# Nanobody substitutions against a Devosia DUF6894 protein

The target is a DUF6894 domain-containing protein from Devosia, possibly a single domain of it.

Target sequence: MPLFYFDVRDGERLAPDNTGTDLPNASVAREEAARTLSEIAAEEIPRDGPDREFCIIVRDAVGTELFELCLTFHARSF

Starting nanobody, numbered sequentially along the chain: EVQLQASGGGLVQPGGSLRLSCAASGIDLSLARMSWYRQAPGKQREVVATIAIFGTTKYQDSVEGRFTISRDMAKNTVYLQMNSLKPEDTAVYFCNARSVLLSGVQYWGQGTQVTVSS

This is the structural model for those sequences.
Amino acid sequence: MPLFYFDVRDGERLAPDNTGTDLPNASVAREEAARTLSEIAAEEIPRDGPDREFCIIVRDAVGTELFELCLTFHARSF
Amino acid sequence: EVQLQASGGGLVQPGGSLRLSCAASGIDLSLARMSWYRQAPGKQREVVATIAIFGTTKYQDSVEGRFTISRDMAKNTVYLQMNSLKPEDTAVYFCNARSVLLSGVQYWGQGTQVTVSS
């Protein structure tokens, strides 16, 4: 089962994945990245902040970056 | 295999200090929410302190200002510095890792006993 690595970015801050996760294929890895982004956003979005961006970069076992998923939060007042 | 090894408990007098350590293997702390829990005899296990993957900390009201959670990424270890200890802090302390991956799978360490008594 192939290994995928999920590096998490919060603006300029990076949390690298040095362990990896065995997943059946890149499509399942994309689903996992999306779920993880949703959880991180729910925990980290500030009540008062106007903008935040979280991204996950998914790499394969040889280090090739396969895709990036980003979740962007924007708030405006009326 | 994920393993969490908690240590550093003991017997101290009121007002004393202890530092708990939780060494992790098989899981990268950069992708895990780390927490310390405690369980006193006859009570439910409760969260004491949490550190998120980017370093944000949260504390139970009763320990805020006295306890500090921290981590050493090079040693893959999380700590709980406990100052101004009170008899009410007496409990078995557990470390917990919650991965941000795999639907938030959790791992528990063995407990370490902290006793605050005259």

All structures and binding outcomes here are computed predictions, and none has been tested by experiment.

## The CDR3 and CDR2 loops

Round 1. What does L102->Q do in the binder's CDR3?

Result: The substitution is predicted to be neutral, and the starting design remains the current lead. Glutamine gives up leucine's packing against target T21 but keeps the backbone hydrogen bond to target E32. That bond needs no particular side chain, which may explain the tolerance.

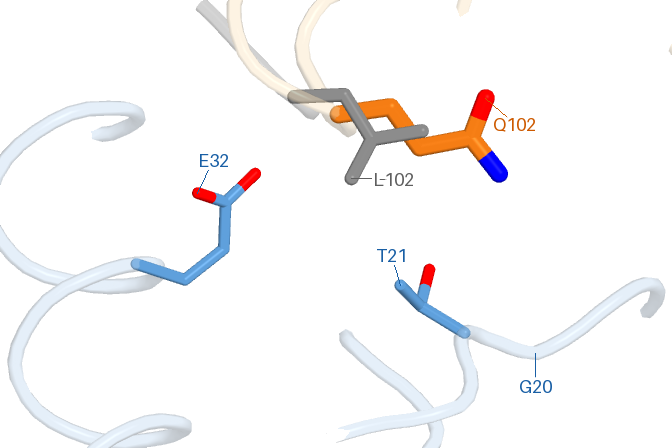
L102->Q beside target G20, T21 and E32, with the old side chain gray, the new one orange and target residues blue. Throughout, dashed lines are the polar contacts of just the one model drawn; the text counts only contacts that most of the models share.

Round 2. How does the binder respond to I53->V + F54->Y in CDR2?

Result: Predicted affinity falls sharply, and the pair is discarded. In the current lead, I53 touches target V8, while F54 lies against target V8, R9, D10 and R13 through A15, with a backbone hydrogen bond to R13. The variant cannot be placed reliably on the target. Either the shorter valine or the added hydroxyl could spoil a close fit.

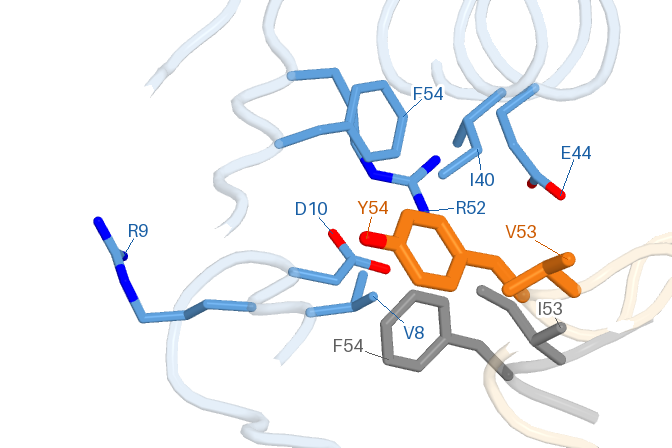
I53->V + F54->Y, with target V8, R9, D10, I40 and E44.

## CDR1 and CDR2

Round 3. What follows from G26->S in CDR1?

Result: Predicted affinity rises, and this design becomes the current lead. Glycine only grazes target T19, and serine has no lasting contact. Elsewhere, the backbone of binder F54 gains a hydrogen bond to target E44. Serine is less flexible than glycine, so an indirect effect through loop shape is plausible.

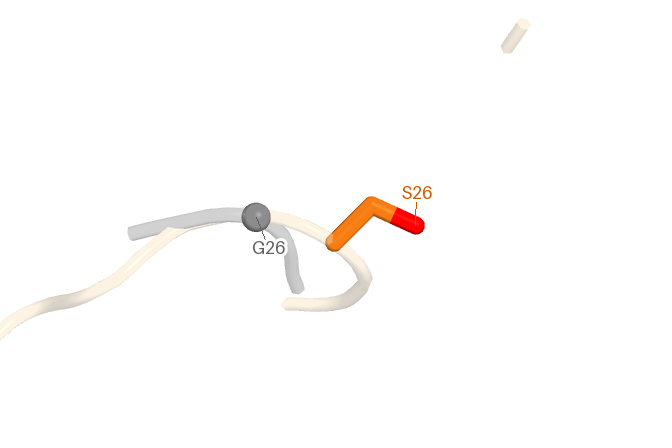
G26->S, with the old binder laid onto the new pose and no target residue near enough to draw.

Round 4. What is the effect of I53->K?

Result: The variant is expected to be a much weaker binder and is dropped. Binder I53 rests on target V8 and I40, bridging a strand and a helix. With lysine, no dependable pose emerges, probably because a charged group is costly to bury between these nonpolar side chains.

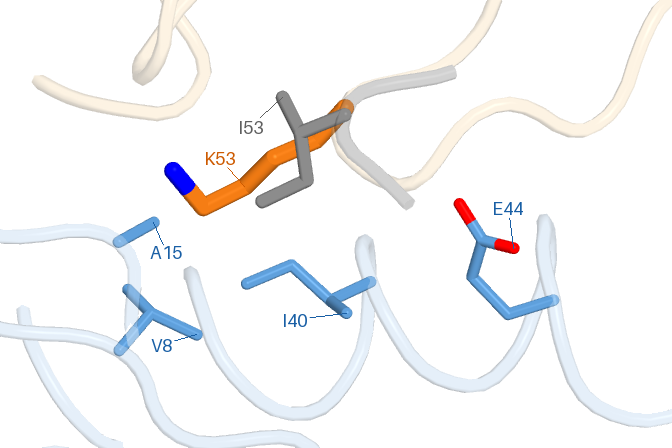
I53->K, with target V8, A15, I40 and E44.

## Along the target's helix and strands

Round 5. How does G55->P + S103->R, in CDR2 and CDR3, compare with the current lead?

Result: The pair is computed to be unfavorable and is not kept. Proline loses glycine's faint contact with target E44, and arginine packs against target R35, bringing like charges together. Binder T56 gains contact with target R47, but binder A52 leaves target E43, and binder F54 loses its backbone bonds to target R13 and E44. Proline may distort the neighboring backbone, though this round cannot separate the substitutions.

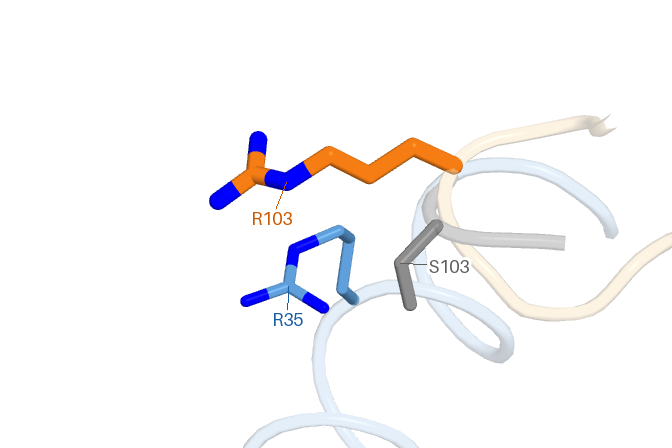
S103->R near target R35, with the old binder laid onto the new pose.

Round 6. What happens with F54->H?

Result: Predicted affinity decreases steeply, so phenylalanine stays. Its ring is surrounded by target residues including V8, D10, R13, A15, E44 and the target's own F54. Histidine yields no reliable complex. Its smaller, more polar ring probably fills this site poorly, suggesting that aromatic character alone is insufficient.

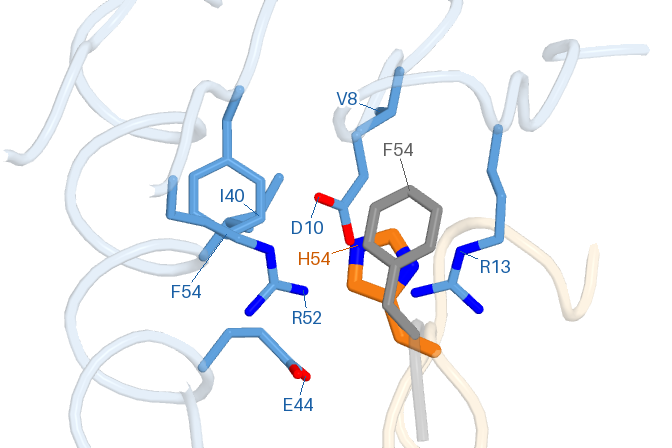
F54->H, with target V8, D10, R13, I40, E44, R52 and F54.

Round 7. How does L101->Q in CDR3 fare?

Result: It is predicted to be strongly deleterious and is rejected. Binder L101 sits against target F6 on a strand and target E32 and T36 on the helix. The glutamine variant has no trustworthy pose. Since the two side chains are similar in size, the likely problem is a polar amide in a nonpolar niche.

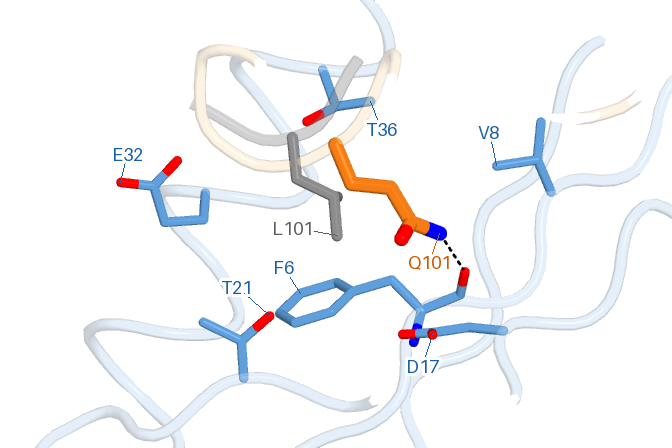
L101->Q, with target F6, V8, D17, T21, E32 and T36.

Round 8. What about L101->G + S103->H?

Result: Predicted affinity again falls a long way, and the current lead stands. Glycine removes the side chain that meets target F6, E32 and T36, whereas the replaced serine only brushes target T21, L23 and E32. No convincing complex is modelled. The missing leucine is the likelier cause, although both positions change together.

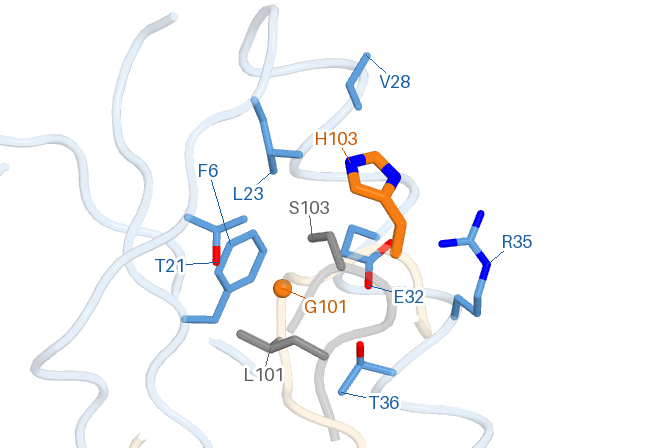
L101->G + S103->H, with target F6, T21, L23, E32, R35 and T36.

## CDR1 and CDR3

Round 9. What does D28->N + L31->G do in CDR1?

Result: This variant is expected to be a far weaker binder and is set aside. Binder D28 hydrogen-bonds to target N18, including its backbone, and binder L31 covers target V8, A15 and D17. After the substitutions, the pose is too uncertain to read. Asparagine removes a charge, while glycine removes packing and loosens the loop, so either could contribute.

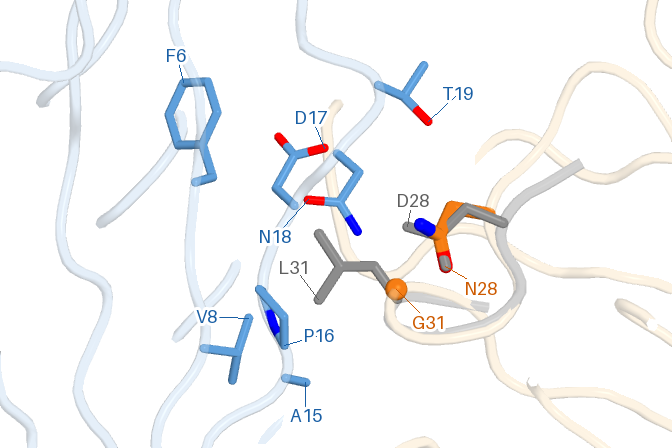
D28->N + L31->G, with target V8, A15, D17 and N18.

Round 10. How does A32->Y + S103->H affect the binder?

Result: Predicted affinity is about the same, and neither substitution is carried forward. Binder position 32 has no persistent target contact with either side chain, and histidine only skims target L23. Binder I53 loses contact with target I40, and binder F54 loses its bond to target E44. Histidine's tolerance here supports the inference that losing L101 drives the result in round 8.

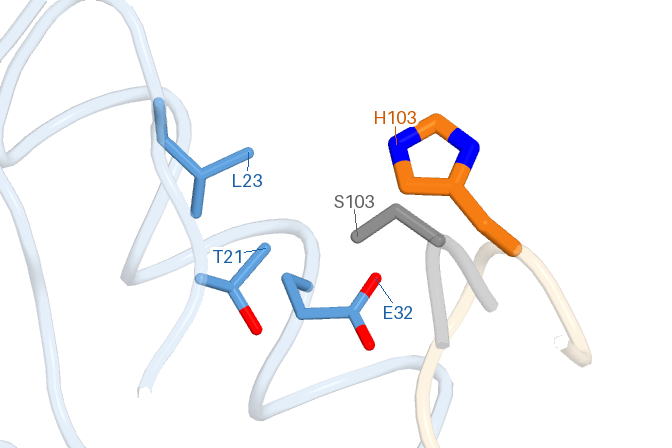
S103->H, with target T21, L23 and E32.

Round 11. What comes of L101->R?

Result: The substitution is computed to be highly unfavorable, and leucine is retained. Arginine forms a salt bridge with target D17 but abandons the packing on target F6, E32 and T36. Binder D28 also loses a hydrogen bond to target N18, while binder L31 and A52 lose contact with target V8 and E43, respectively. As with glutamine and glycine, the missing nonpolar bulk seems to matter, and a salt bridge does not make up for it.

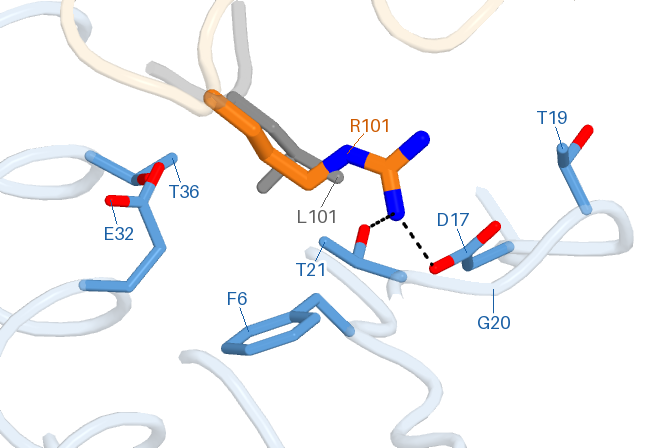
L101->R, with target F6, D17, T21, E32 and T36.

Round 12. What is the outcome of S30->M + S103->R?

Result: Predicted affinity decreases, and the pair is dropped. Methionine extends the packing of binder position 30 from target P16 to A15 as well, and arginine again lies against target R35. Charge repulsion is conceivable, but these contacts do not show which substitution is responsible.

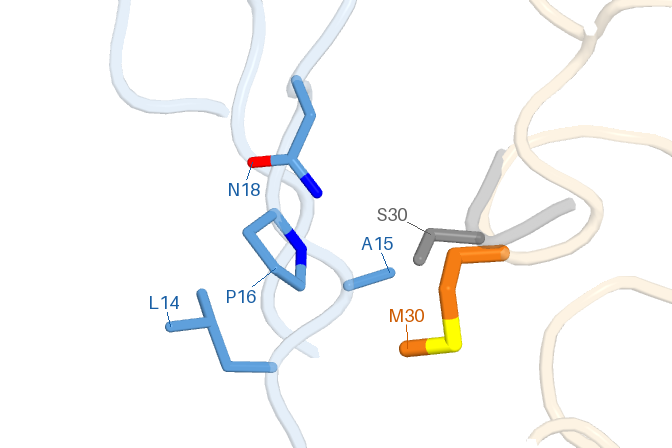
S30->M, with target L14, A15, P16 and N18.

## The helix-facing side of CDR2

Round 13. How does A52->L + T57->E in CDR2 perform?

Result: The pair is predicted to be beneficial and joins G26->S in the current lead. Alanine touches target E43, whereas the longer leucine reaches both E43 and E44. Binder position 57 has no stable contact before or after. Binder F54 gains packing on target L14 and loses its backbone bond to target E44. Leucine may help by covering the nonpolar stems of the glutamates, but its effect is not isolated.

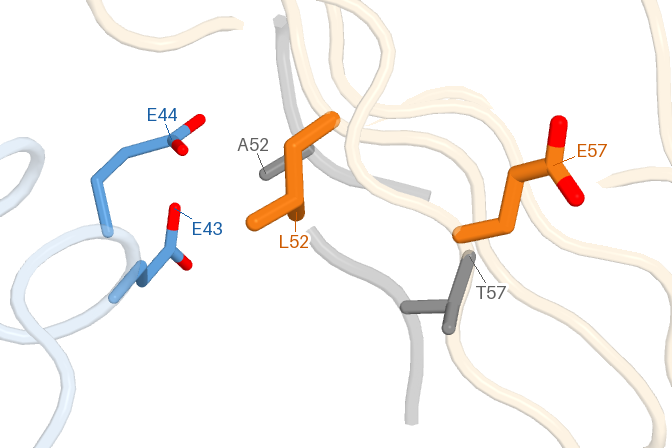
A52->L + T57->E, with target E43 and E44.

## Around target P16 and R35

Round 14. What does S30->L + L31->F do?

Result: Predicted affinity falls markedly, and both are discarded. Leucine loses serine's hydrogen bond to the backbone of target P16 and only grazes target A15. Phenylalanine keeps the contacts with target V8, A15 and D17 and adds F6 and P16, while binder L101 loses contact with target E32. The larger ring may crowd L101, which also uses target F6, though the change at position 30 could contribute.

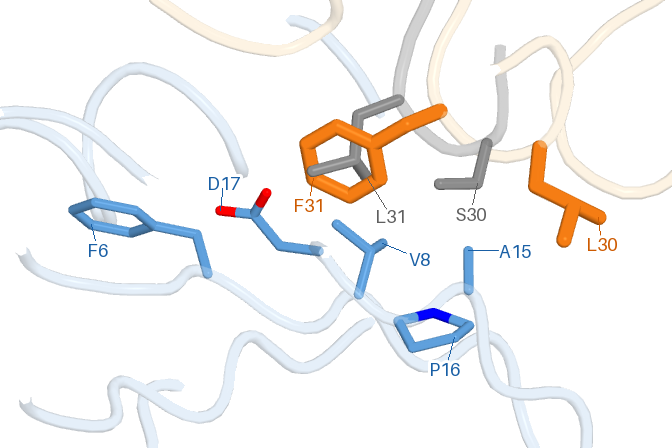
S30->L + L31->F, with target F6, V8, A15, P16 and D17.

Round 15. What does S103->R do by itself?

Result: It is predicted to be neutral, so serine stays. Arginine replaces glancing contacts with target E32 and R35 by packing on R35, and binder I53 loses contact with target I40. The added packing may offset the repulsion between arginines. This points toward G55->P and S30->M as the liabilities in rounds 5 and 12, although the current lead has changed since then.

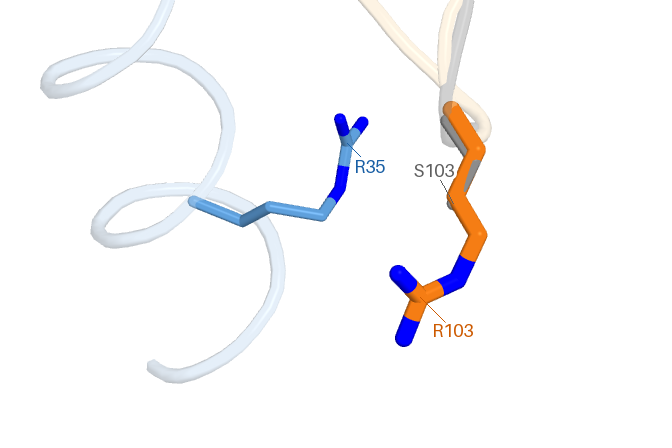
S103->R beside target R35.

Round 16. How does S30->Y + A32->K in CDR1 fare?

Result: Predicted affinity increases, and both substitutions enter the current lead. Tyrosine trades serine's hydrogen bond to the target P16 backbone for packing on target A15 and P16, and aromatic rings often sit well against proline. Lysine makes no lasting contact. Binder K58 now lies near the like-charged target R47, and binder L101 loses contact with target E32. The ring offers a possible explanation, but the gain belongs to the pair.

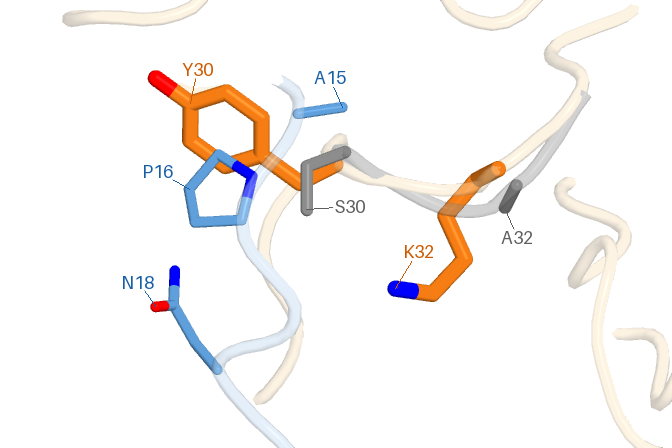
S30->Y + A32->K, with target A15, P16 and N18.

Round 17. What does L102->Q do in this background?

Result: Predicted affinity is essentially unchanged, and leucine remains. This time glutamine keeps the packing on target T21 and loses the backbone bond to target E32, while binder K58 is no longer close to target R47. Together with round 1, this suggests that neither contact at position 102 is decisive alone.

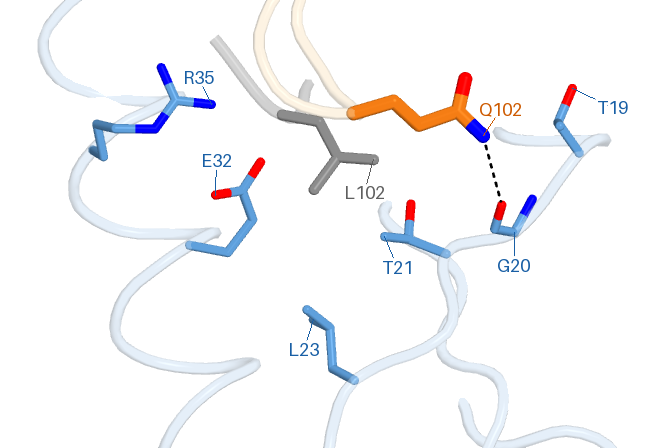
L102->Q, with target T19, G20, T21, L23, E32 and R35.

Round 18. What is the effect of Y30->S + S103->R?

Result: The pair is predicted to be neutral, leaving the current lead in place. Serine gives up tyrosine's packing and restores the hydrogen bond to the target P16 backbone, and binder L31 gains contact with P16. Arginine again packs beside the like-charged target R35. Since S103->R alone changes little in round 15, serine and tyrosine may be comparable here, which cautions against crediting Y30 for round 16.

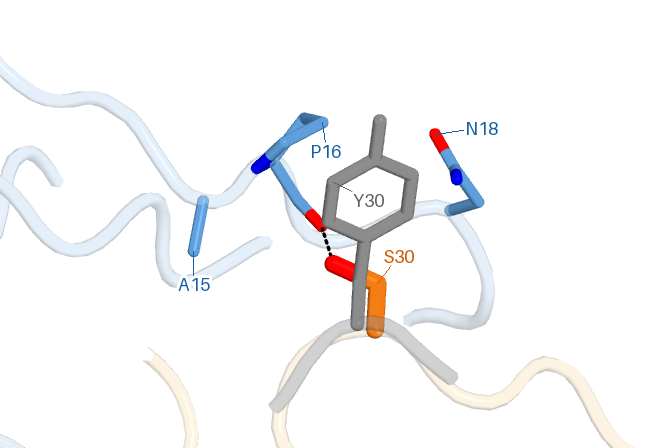
Y30->S, with target A15, P16 and N18.

## The overall design and what the target favors

The best design comes from round 16 and carries G26->S + S30->Y + A32->K + A52->L + T57->E. It is expected to be a much stronger binder than the starting nanobody, although its modelled interface is only moderately certain.

Final sequence: EVQLQASGGGLVQPGGSLRLSCAASSIDLYLKRMSWYRQAPGKQREVVATILIFGTEKYQDSVEGRFTISRDMAKNTVYLQMNSLKPEDTAVYFCNARSVLLSGVQYWGQGTQVTVSS

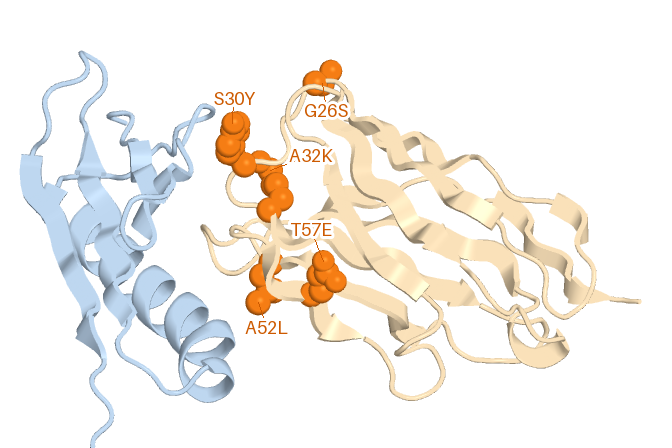
The whole final complex, with the target pale blue, the binder pale orange and side chains that differ from the start as orange spheres.

The predictions favor a closely fitted nonpolar core across the target's strands and helix. The clearest preferences are binder L101 against target F6 and T36, binder F54 over target V8 through D10 and R13 through A15, and binder I53 between target V8 and I40. Binder L31, on target V8, A15 and D17, also appears worth keeping, though it is only varied in pairs.

Polar contacts surround this core in the model. Binder D28 hydrogen-bonds to target N18, binder T56 to target E44, and the backbones of binder V100 and L102 to target T36 and E32. Binder R33 forms salt bridges with target E39 and E43. Apart from L102, their individual value is untested.

The predicted gains come from the margins: serine at binder position 26, L52 with E57, and Y30 with K32. Binder positions 102 and 103 tolerate the polar replacements tried singly. The predictions argue against lysine at 53, histidine at 54, and polar or charged side chains at 101, even when a salt bridge forms. With less certainty, they also disfavor valine at 53 paired with tyrosine at 54, methionine at 30, proline at 55, glycine at 101, and glycine or phenylalanine at 31.